# Fitting a nanobody to a helical face of MDN2-binding protein

How does a binder cover exposed aromatic rings while satisfying the charged side chains around them? That is the problem posed by this largely helical site on the MDN2-binding protein C-terminal domain-containing protein. All structures and outcomes here are computed predictions, untested by experiment.

Target sequence: MLREVVCKTLHRHGIQEDHPCFTACSQRLFDISKFFLKDLKTSRGLYDEMKKAATNNVKQVIQWELDKQKK

Starting nanobody: QVQLQESGGGLVQPGGSLRLSCAASGFTFRNYGSYWVRQAPEKGLEWVSTISYDGSYKYYADSVKGRFTVSRDNAKNTLYLQMNSLKPEDAAQYYCAKEKRLSDGSYIFYRGQGTQVTVSS

Co-folded model of the target and the binder:
Amino acid sequence: MLREVVCKTLHRHGIQEDHPCFTACSQRLFDISKFFLKDLKTSRGLYDEMKKAATNNVKQVIQWELDKQKK
Amino acid sequence: QVQLQESGGGLVQPGGSLRLSCAASGFTFRNYGSYWVRQAPEKGLEWVSTISYDGSYKYYADSVKGRFTVSRDNAKNTLYLQMNSLKPEDAAQYYCAKEKRLSDGSYIFYRGQGTQVTVSS
């Protein structure tokens, strides 16, 4: 479920599977989202929390990975 | 054993400033990017800022851009967050976090116990 949310979030921000950064962005966004979800006390609304975690972090993840490629 | 120790929190008036520090030990600090996150009462964890391993890239949540500055001193194994123009909505427990990349390419994250920032008139 979270992996699908991460993939869809990256797609909405222009990062498709064939993008050079896709694998790195996908892995980092997945793991960051897990970190942000770790303290949830209930599974109520888990899917919405997954979308929030991925959406709130996706821009910085993409920019971080793009900047690493310029180096 | 990874250890992160936040400090520098306290009580300030709206518009005031605080500088948070995070002392890192148990790992080679200069090899890893670092994060500031925060948690207000009855709210989820919120990303605040990210800094690359060498400090060359810095990223901020929209809610703090222009007011907060992240920095690091790799020689002292210390991460900093300069917080200016503090607002009541910035009140939270602030944590530094580090990522560790595993051999399979995945990441795990560590954080400290946090330091409390309170903003009130």
């Amino acid at each position: 479920m979270l992996r699908e949310v991460v993939c869809k979030t990256l797609h909405r921000h222009g990062i498709q599977e064939d993008h050079p950064c896709f694998t790195a962005c996908s892995q980092r966004l997945f793991d960051i989202s897990k970190f942000f979800l770790k303290d949830l006390k209930t599974s109520r609304g888990l899917y919405d929390e997954m979308k929030k975690a991925a959406t709130n972090n996706v821009k910085q993840v993409i920019q971080w990975e793009l900047d690493k490629q310029k180096k | 054993q990874v250890q992160l120790q936040e400090s520098g929190g306290g009580l300030v008036q709206p518009g005031g400033s605080l500088r948070l520090s995070c002392a890192a030990s148990g790992f080679t600090f200069r090899n890893y990017g670092s994060y500031w996150v925060r948690q207000a009462p009855e709210k989820g964890l919120e990303w605040v800022s990210t800094i690359s391993y060498d400090g060359s890239y810095k990223y901020y949540a929209d809610s703090v851009k222009g007011r907060f500055t992240v920095s690091r001193d790799n020689a002292k194994n210390t991460l900093y967050l300069q917080m200016n123009s503090l607002k009541p909505e910035d009140a939270a427990q602030y944590y530094c976090a580090k990522e560790k990349r595993l051999s399979d390419g995945s990441y795990i994250f560590y954080r400290g116990q946090g330091t409390q920032v309170t903003v009130s008139s």

Numbering runs sequentially along each chain, not by an antibody scheme. At the start, the nanobody's framework covers target F35 and F36, CDR2 meets W64 and D67, and CDR1 and CDR3 converge on R28. Every mutation is in the binder, and each mutant is compared with the parent sequence, the best design so far.

## The CDR2 and CDR3 loops

Q: Do Y57→Q and S106→Y leave predicted binding increased, decreased or unchanged?

A: Decreased. In CDR2, Y57 rests against target D67 and hydrogen-bonds to its backbone, while CDR3's S106 grazes target Q27 and D31. The mutant cannot be placed reliably, so its contacts are unknown.

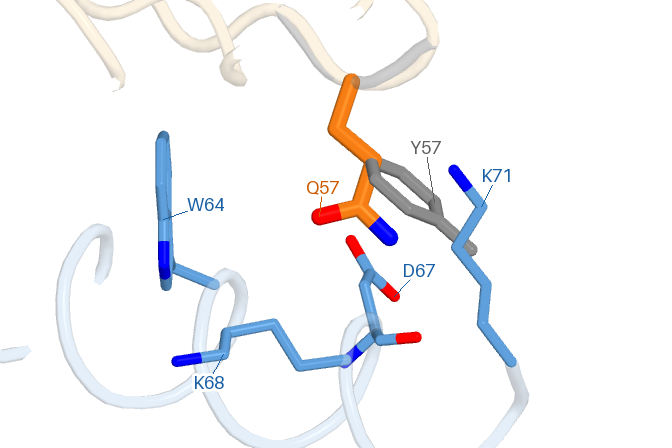
Y57→Q overlaid on the parent's pose, with the old side chain gray, the new one orange and target W64, D67, K68 and K71 blue. Dashes in these pictures mark polar contacts in a single prediction; the description keeps to bonds found in a majority of the models.

Q: Claim: S56→K, Y57→H and D104→S make a better binder. Agree or disagree?

A: Disagree; predicted binding is about equal. H57 loses the hydrogen bond but still lies against target D67, suggesting that this bond is dispensable. Binder positions 56 and 104 make no lasting contact before or after.

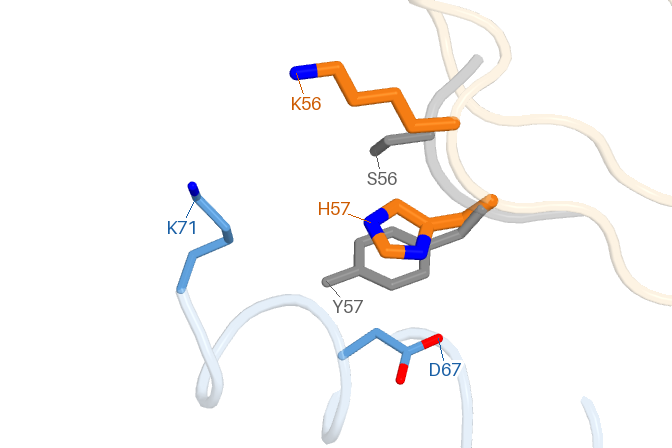
Y57→H and S56→K, with target D67 and K71.

Q: Are Y57→W, S106→L and Y107→R likely to strengthen binding?

A: No, they probably weaken it. Binder Y107 normally lies across target Q27, R28 and D31, hydrogen-bonding to the latter two. An arginine there might repel R28, but with three mutations and no dependable pose, the cause is uncertain.

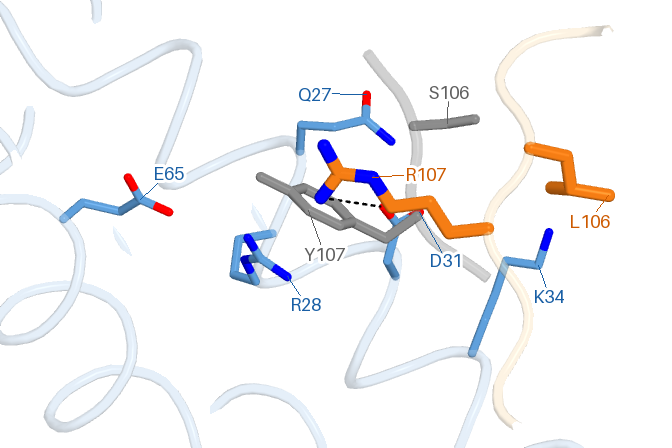
Y107→R and S106→L, with target Q27, R28 and D31.

## In and around the three loops

Q: Do S34→D and G55→N improve or worsen binding?

A: They greatly improve predicted binding, and this mutant becomes the parent sequence. Neither position 34 in CDR1 nor 55 in CDR2 steadily touches the target before or after, and binder Y107 loses its hydrogen bond to target R28. The contacts do not explain the gain.

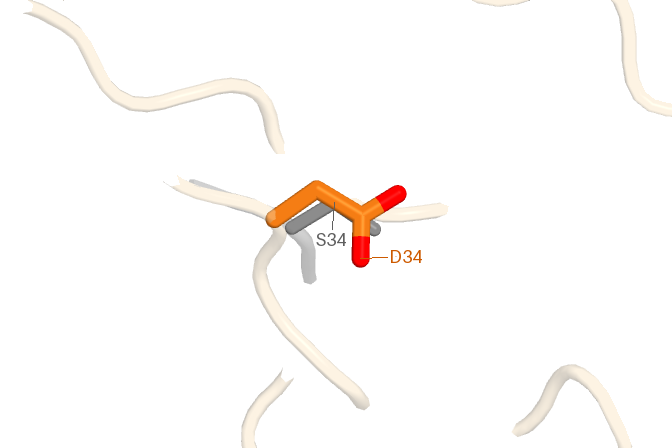
S34→D, with no target residue close enough to draw.

Q: Would you expect Y32→W, Y59→W and E99→A to destabilise the complex?

A: Yes, it is likely much less stable. Binder W32 gains contacts with target R28, W64 and K68. However, W59 gives up tyrosine's hydrogen bond to target D67 and its packing against W64, and A99 cannot keep the salt bridge to target R28. These losses plausibly outweigh the gains.

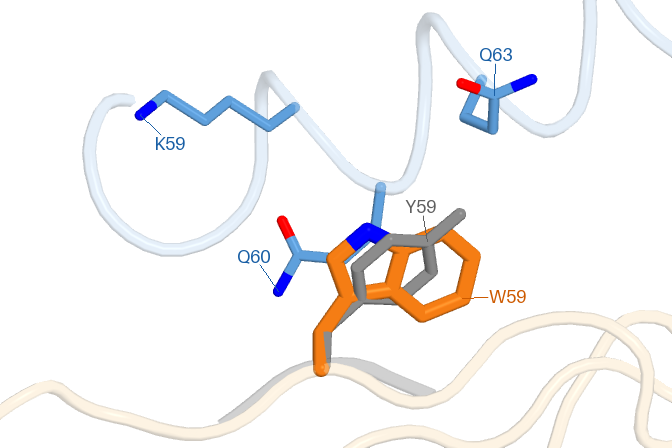
Y59→W with target K59, Q60 and Q63, the parent overlaid on the mutant's pose.

Q: How would you classify the effect of S106→G on predicted binding?

A: Essentially unchanged. Like serine, glycine only brushes target Q27 and D31, so this side chain seems to matter little. Binder Y107 regains its hydrogen bond to target R28 without evident benefit.

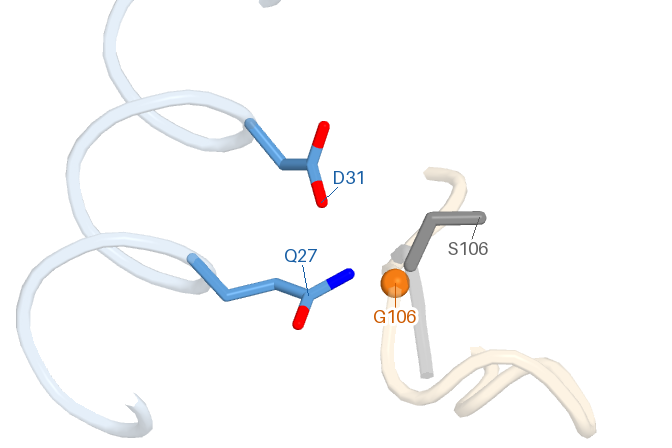
S106→G, with target Q27 and D31.

Q: Claim: G33→K, G105→D and Y107→W improve on the parent sequence. Agree or disagree?

A: Disagree; predicted binding is far worse. In the parent, G33 skims target W64, G105 skims Q27, and Y107 covers Q27, R28 and D31. No trustworthy pose emerges for the mutant, and no single mutation can be blamed.

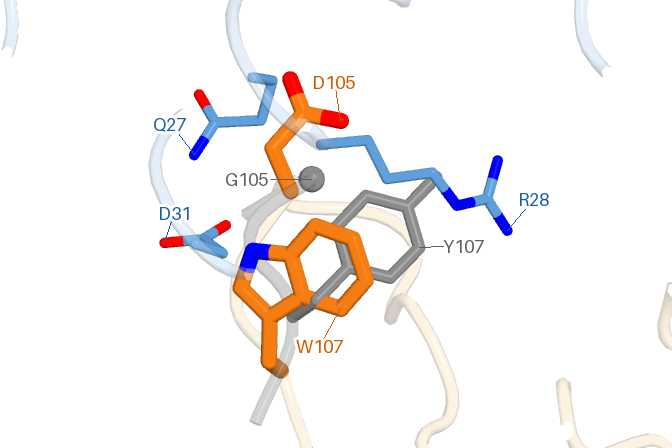
Y107→W and G105→D overlaid on the parent's pose, with target Q27, R28 and D31.

Q: Is G33→R likely to strengthen binding?

A: No, it probably weakens it. Where glycine lightly touches target W64, arginine brings a positive charge close to target R28, suggesting repulsion. Binder R101 also ends up near the like-charged target K68, and binder T50 loses its hydrogen bond to target Q60.

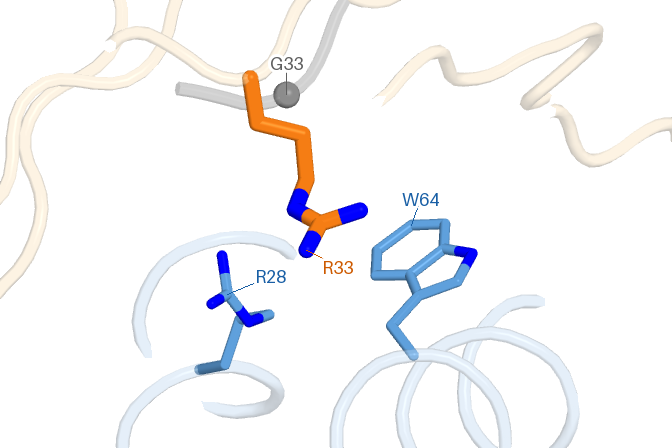
G33→R, with target R28 and W64.

## Along CDR3

Q: Can you tell whether I108→L improves or worsens binding?

A: Neither; the prediction looks neutral. Neither isomer makes steady contact with the target, and binder Y59 slips off target Q60 at no apparent cost.

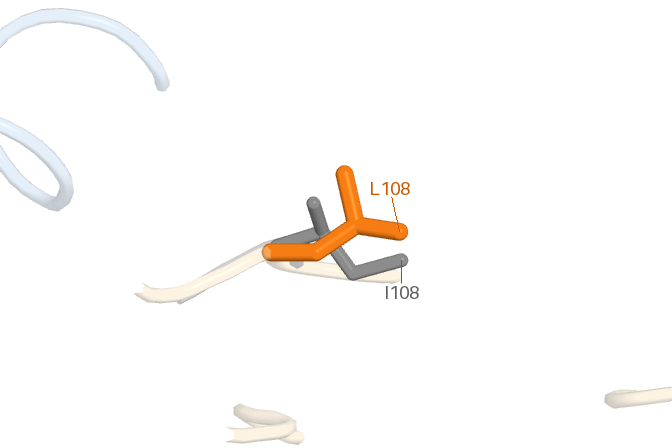
I108→L, with no target residue near enough to show.

Q: Would you expect K100→S to destabilise the complex?

A: No, the complex is likely stabilised, and S100 joins the parent sequence. Neither residue holds a target contact, but neighbouring binder E99 now packs against its salt-bridge partner, target R28. Removing an adjacent positive charge may help that pair settle.

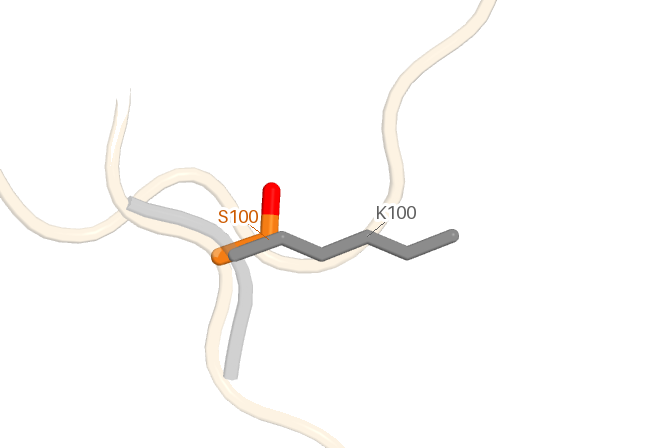
K100→S, with no target residue within drawing range.

## CDR1 and the surface around target R28 and W64

Q: Is predicted binding increased, decreased or unchanged by G33→R with S106→G?

A: Sharply decreased. Binder R33 reaches target W64 but again sits near R28. Its neighbour Y32, which in this parent packs against target R28 and W64 and hydrogen-bonds to K68, loses those contacts. Binder position 106 still only grazes the target.

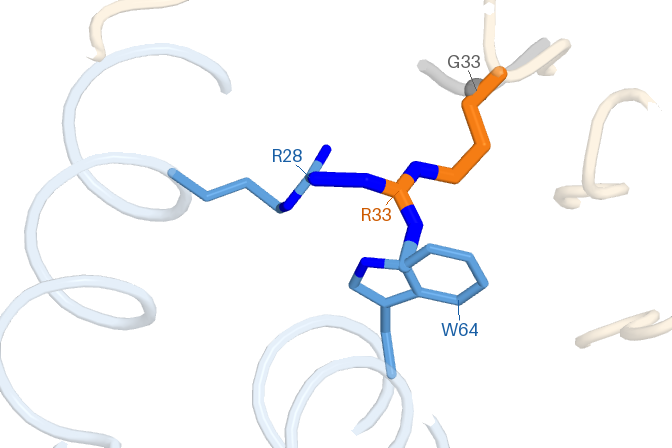
G33→R, shown with target R28 and W64.

Q: Claim: the mutant with Y32→W and Y59→L binds better. Agree or disagree?

A: Disagree; it is predicted to bind far worse. Both tyrosines lean on target W64, with Y32 hydrogen-bonding to target E65 and K68, and Y59 to D67. Losing their hydroxyls may matter, although the mutant has no reliable pose to confirm it.

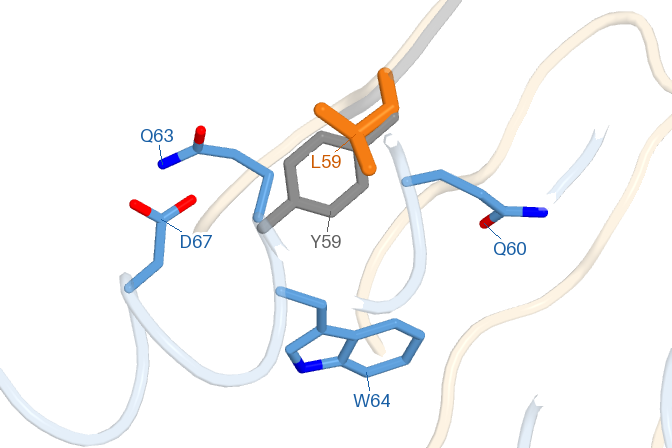
Y59→L overlaid on the parent's pose, with target Q60, Q63, W64 and D67.

Q: Are G33→R, S103→A and S106→G likely to strengthen binding?

A: No, they probably weaken it greatly. Binder R33 lies on target W64 close to R28, and binder Y32 again loses contacts. Position 103 stays clear of the target and 106 stays marginal, which casts suspicion on the arginine.

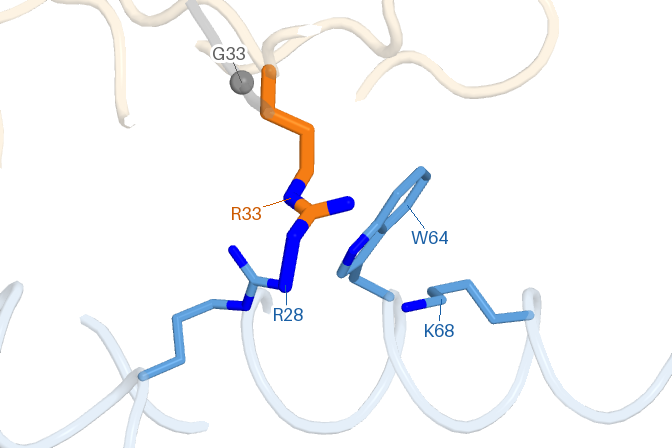
G33→R, with target R28, W64 and K68.

Q: Do G33→A, N55→G and D104→S improve or worsen binding?

A: They worsen predicted binding. Binder A33 packs against target W64, yet Y32 loses its hold on target R28, W64 and K68, so even a small side chain may crowd that tyrosine. Binder positions 55 and 104 remain out of contact, though reverting N55 could also contribute.

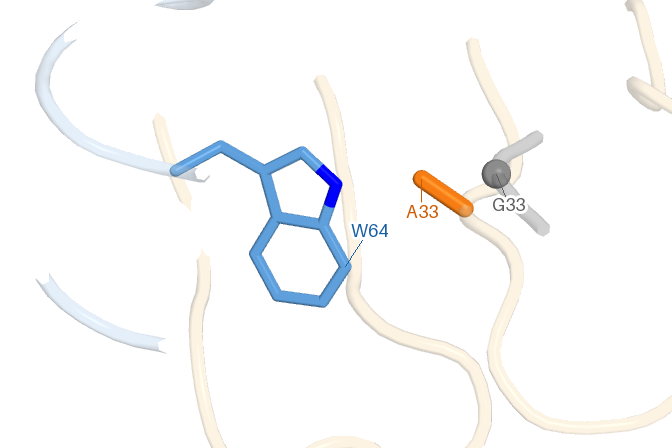
G33→A, with target W64.

Q: Would G33→R alone destabilise the complex, now that the parent carries S100?

A: Yes, probably severely. Binder R33 again meets target W64 near R28, and Y32 sheds the same contacts. Arginine alone thus suffices for a large predicted loss, plausibly through both repulsion and displacement of its neighbour.

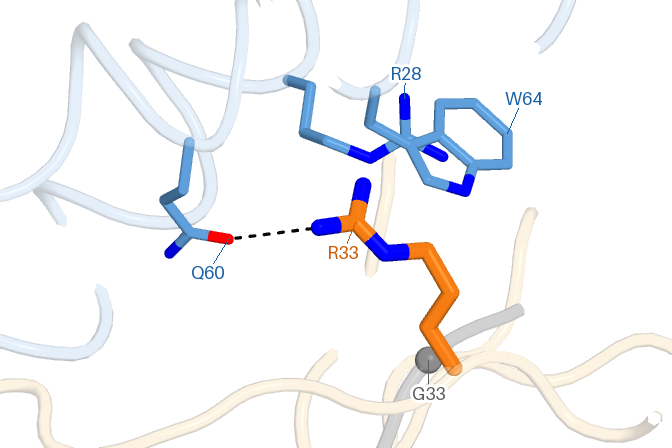
G33→R beside target R28, Q60 and W64.

Q: How would you classify the effect of Y32→D, G33→L and L102→K on binding?

A: Predicted binding is increased, and all three enter the parent sequence. Binder D32 trades tyrosine's hydrogen bonds for a salt bridge to target R28 while still touching W64. L33 packs against both target residues without adding charge, and position 102 remains out of contact. Nearby, binder Y35 loses its hydrogen bond to target R28 but gains packing on I32. An acid beside a hydrophobic residue seems to suit this arginine and tryptophan, though the credit cannot be divided here.

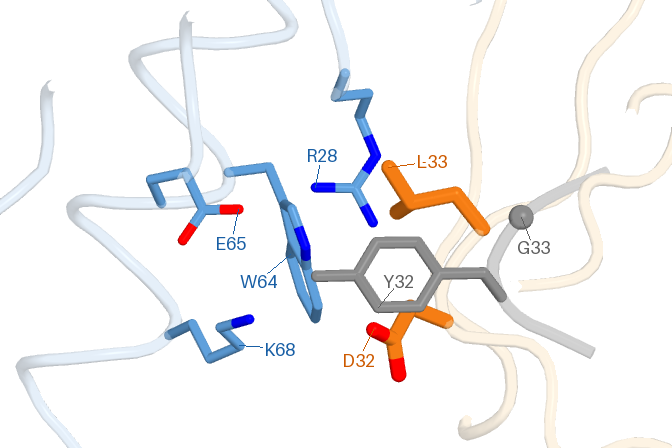
Y32→D and G33→L, with target R28, W64, E65 and K68.

Q: Claim: Y35→V makes a better binder. Agree or disagree?

A: Disagree; modelled binding is worse. Binder Y35 rests on target I32, which valine appears too short to reach. Binder Y107 also loses the hydrogen bond it makes to target R28 in this parent.

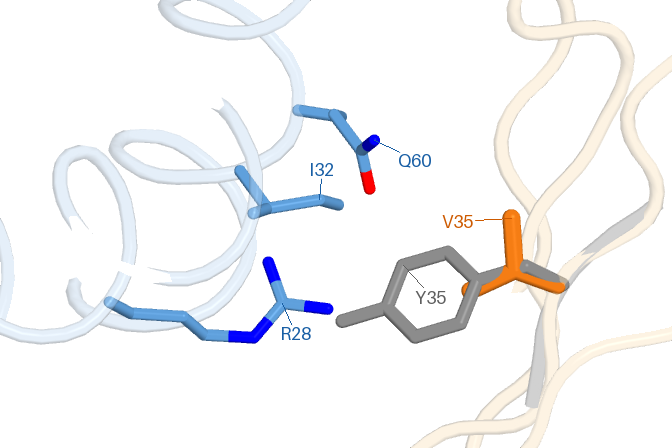
Y35→V, with target R28, I32 and Q60.

Q: Is L33→G likely to strengthen binding?

A: No, it probably weakens it. Glycine gives up leucine's packing against target R28 and W64, keeping only a faint touch on the tryptophan. This reversal isolates L33 and indicates that it contributes, at least beside binder D32.

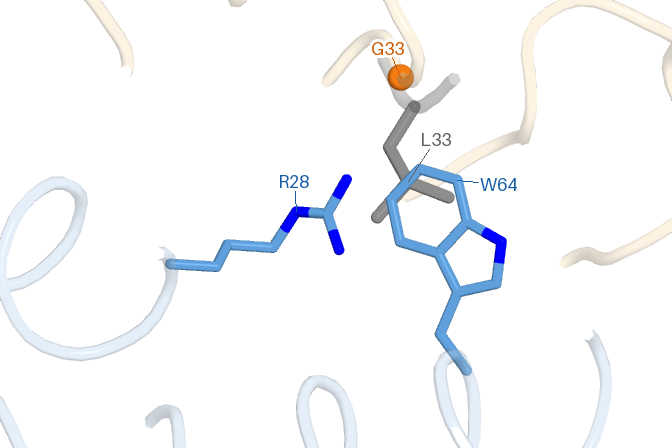
L33→G, with target R28 and W64.

## The whole interface

The best design carries Y32→D, G33→L, S34→D, G55→N, K100→S and L102→K, and is predicted to bind far better than the start, with a confidently modelled interface.

Its sequence: QVQLQESGGGLVQPGGSLRLSCAASGFTFRNDLDYWVRQAPEKGLEWVSTISYDNSYKYYADSVKGRFTVSRDNAKNTLYLQMNSLKPEDAAQYYCAKESRKSDGSYIFYRGQGTQVTVSS

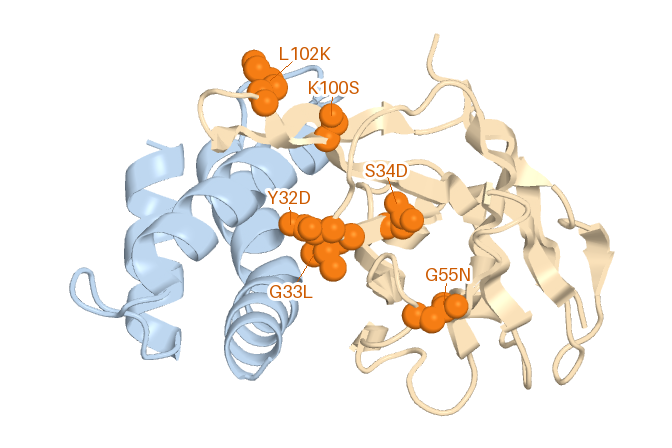
The final complex, with the target pale blue, the binder pale orange and side chains that differ from the start as orange spheres.

The predictions favor surrounding target R28 with acids at binder positions 32 and 99, alongside Y107 and a leucine at 33 that spans target R28 and W64. They favor tyrosine at binder 35 against target I32, and at 59 against target W64 and D67. Binder V37, L45, W47, A97 and F109 give target F35 and F36 a hydrophobic cover, while binder D54 and R111 pair with target K71 and D39, though none of these is varied.

Away from direct contact, the predictions prefer serine over lysine at binder 100, and D34 together with N55. They disfavor a positive charge at 33, shrinking L33 or Y35, and every tested combination that replaces Y59 or Y107.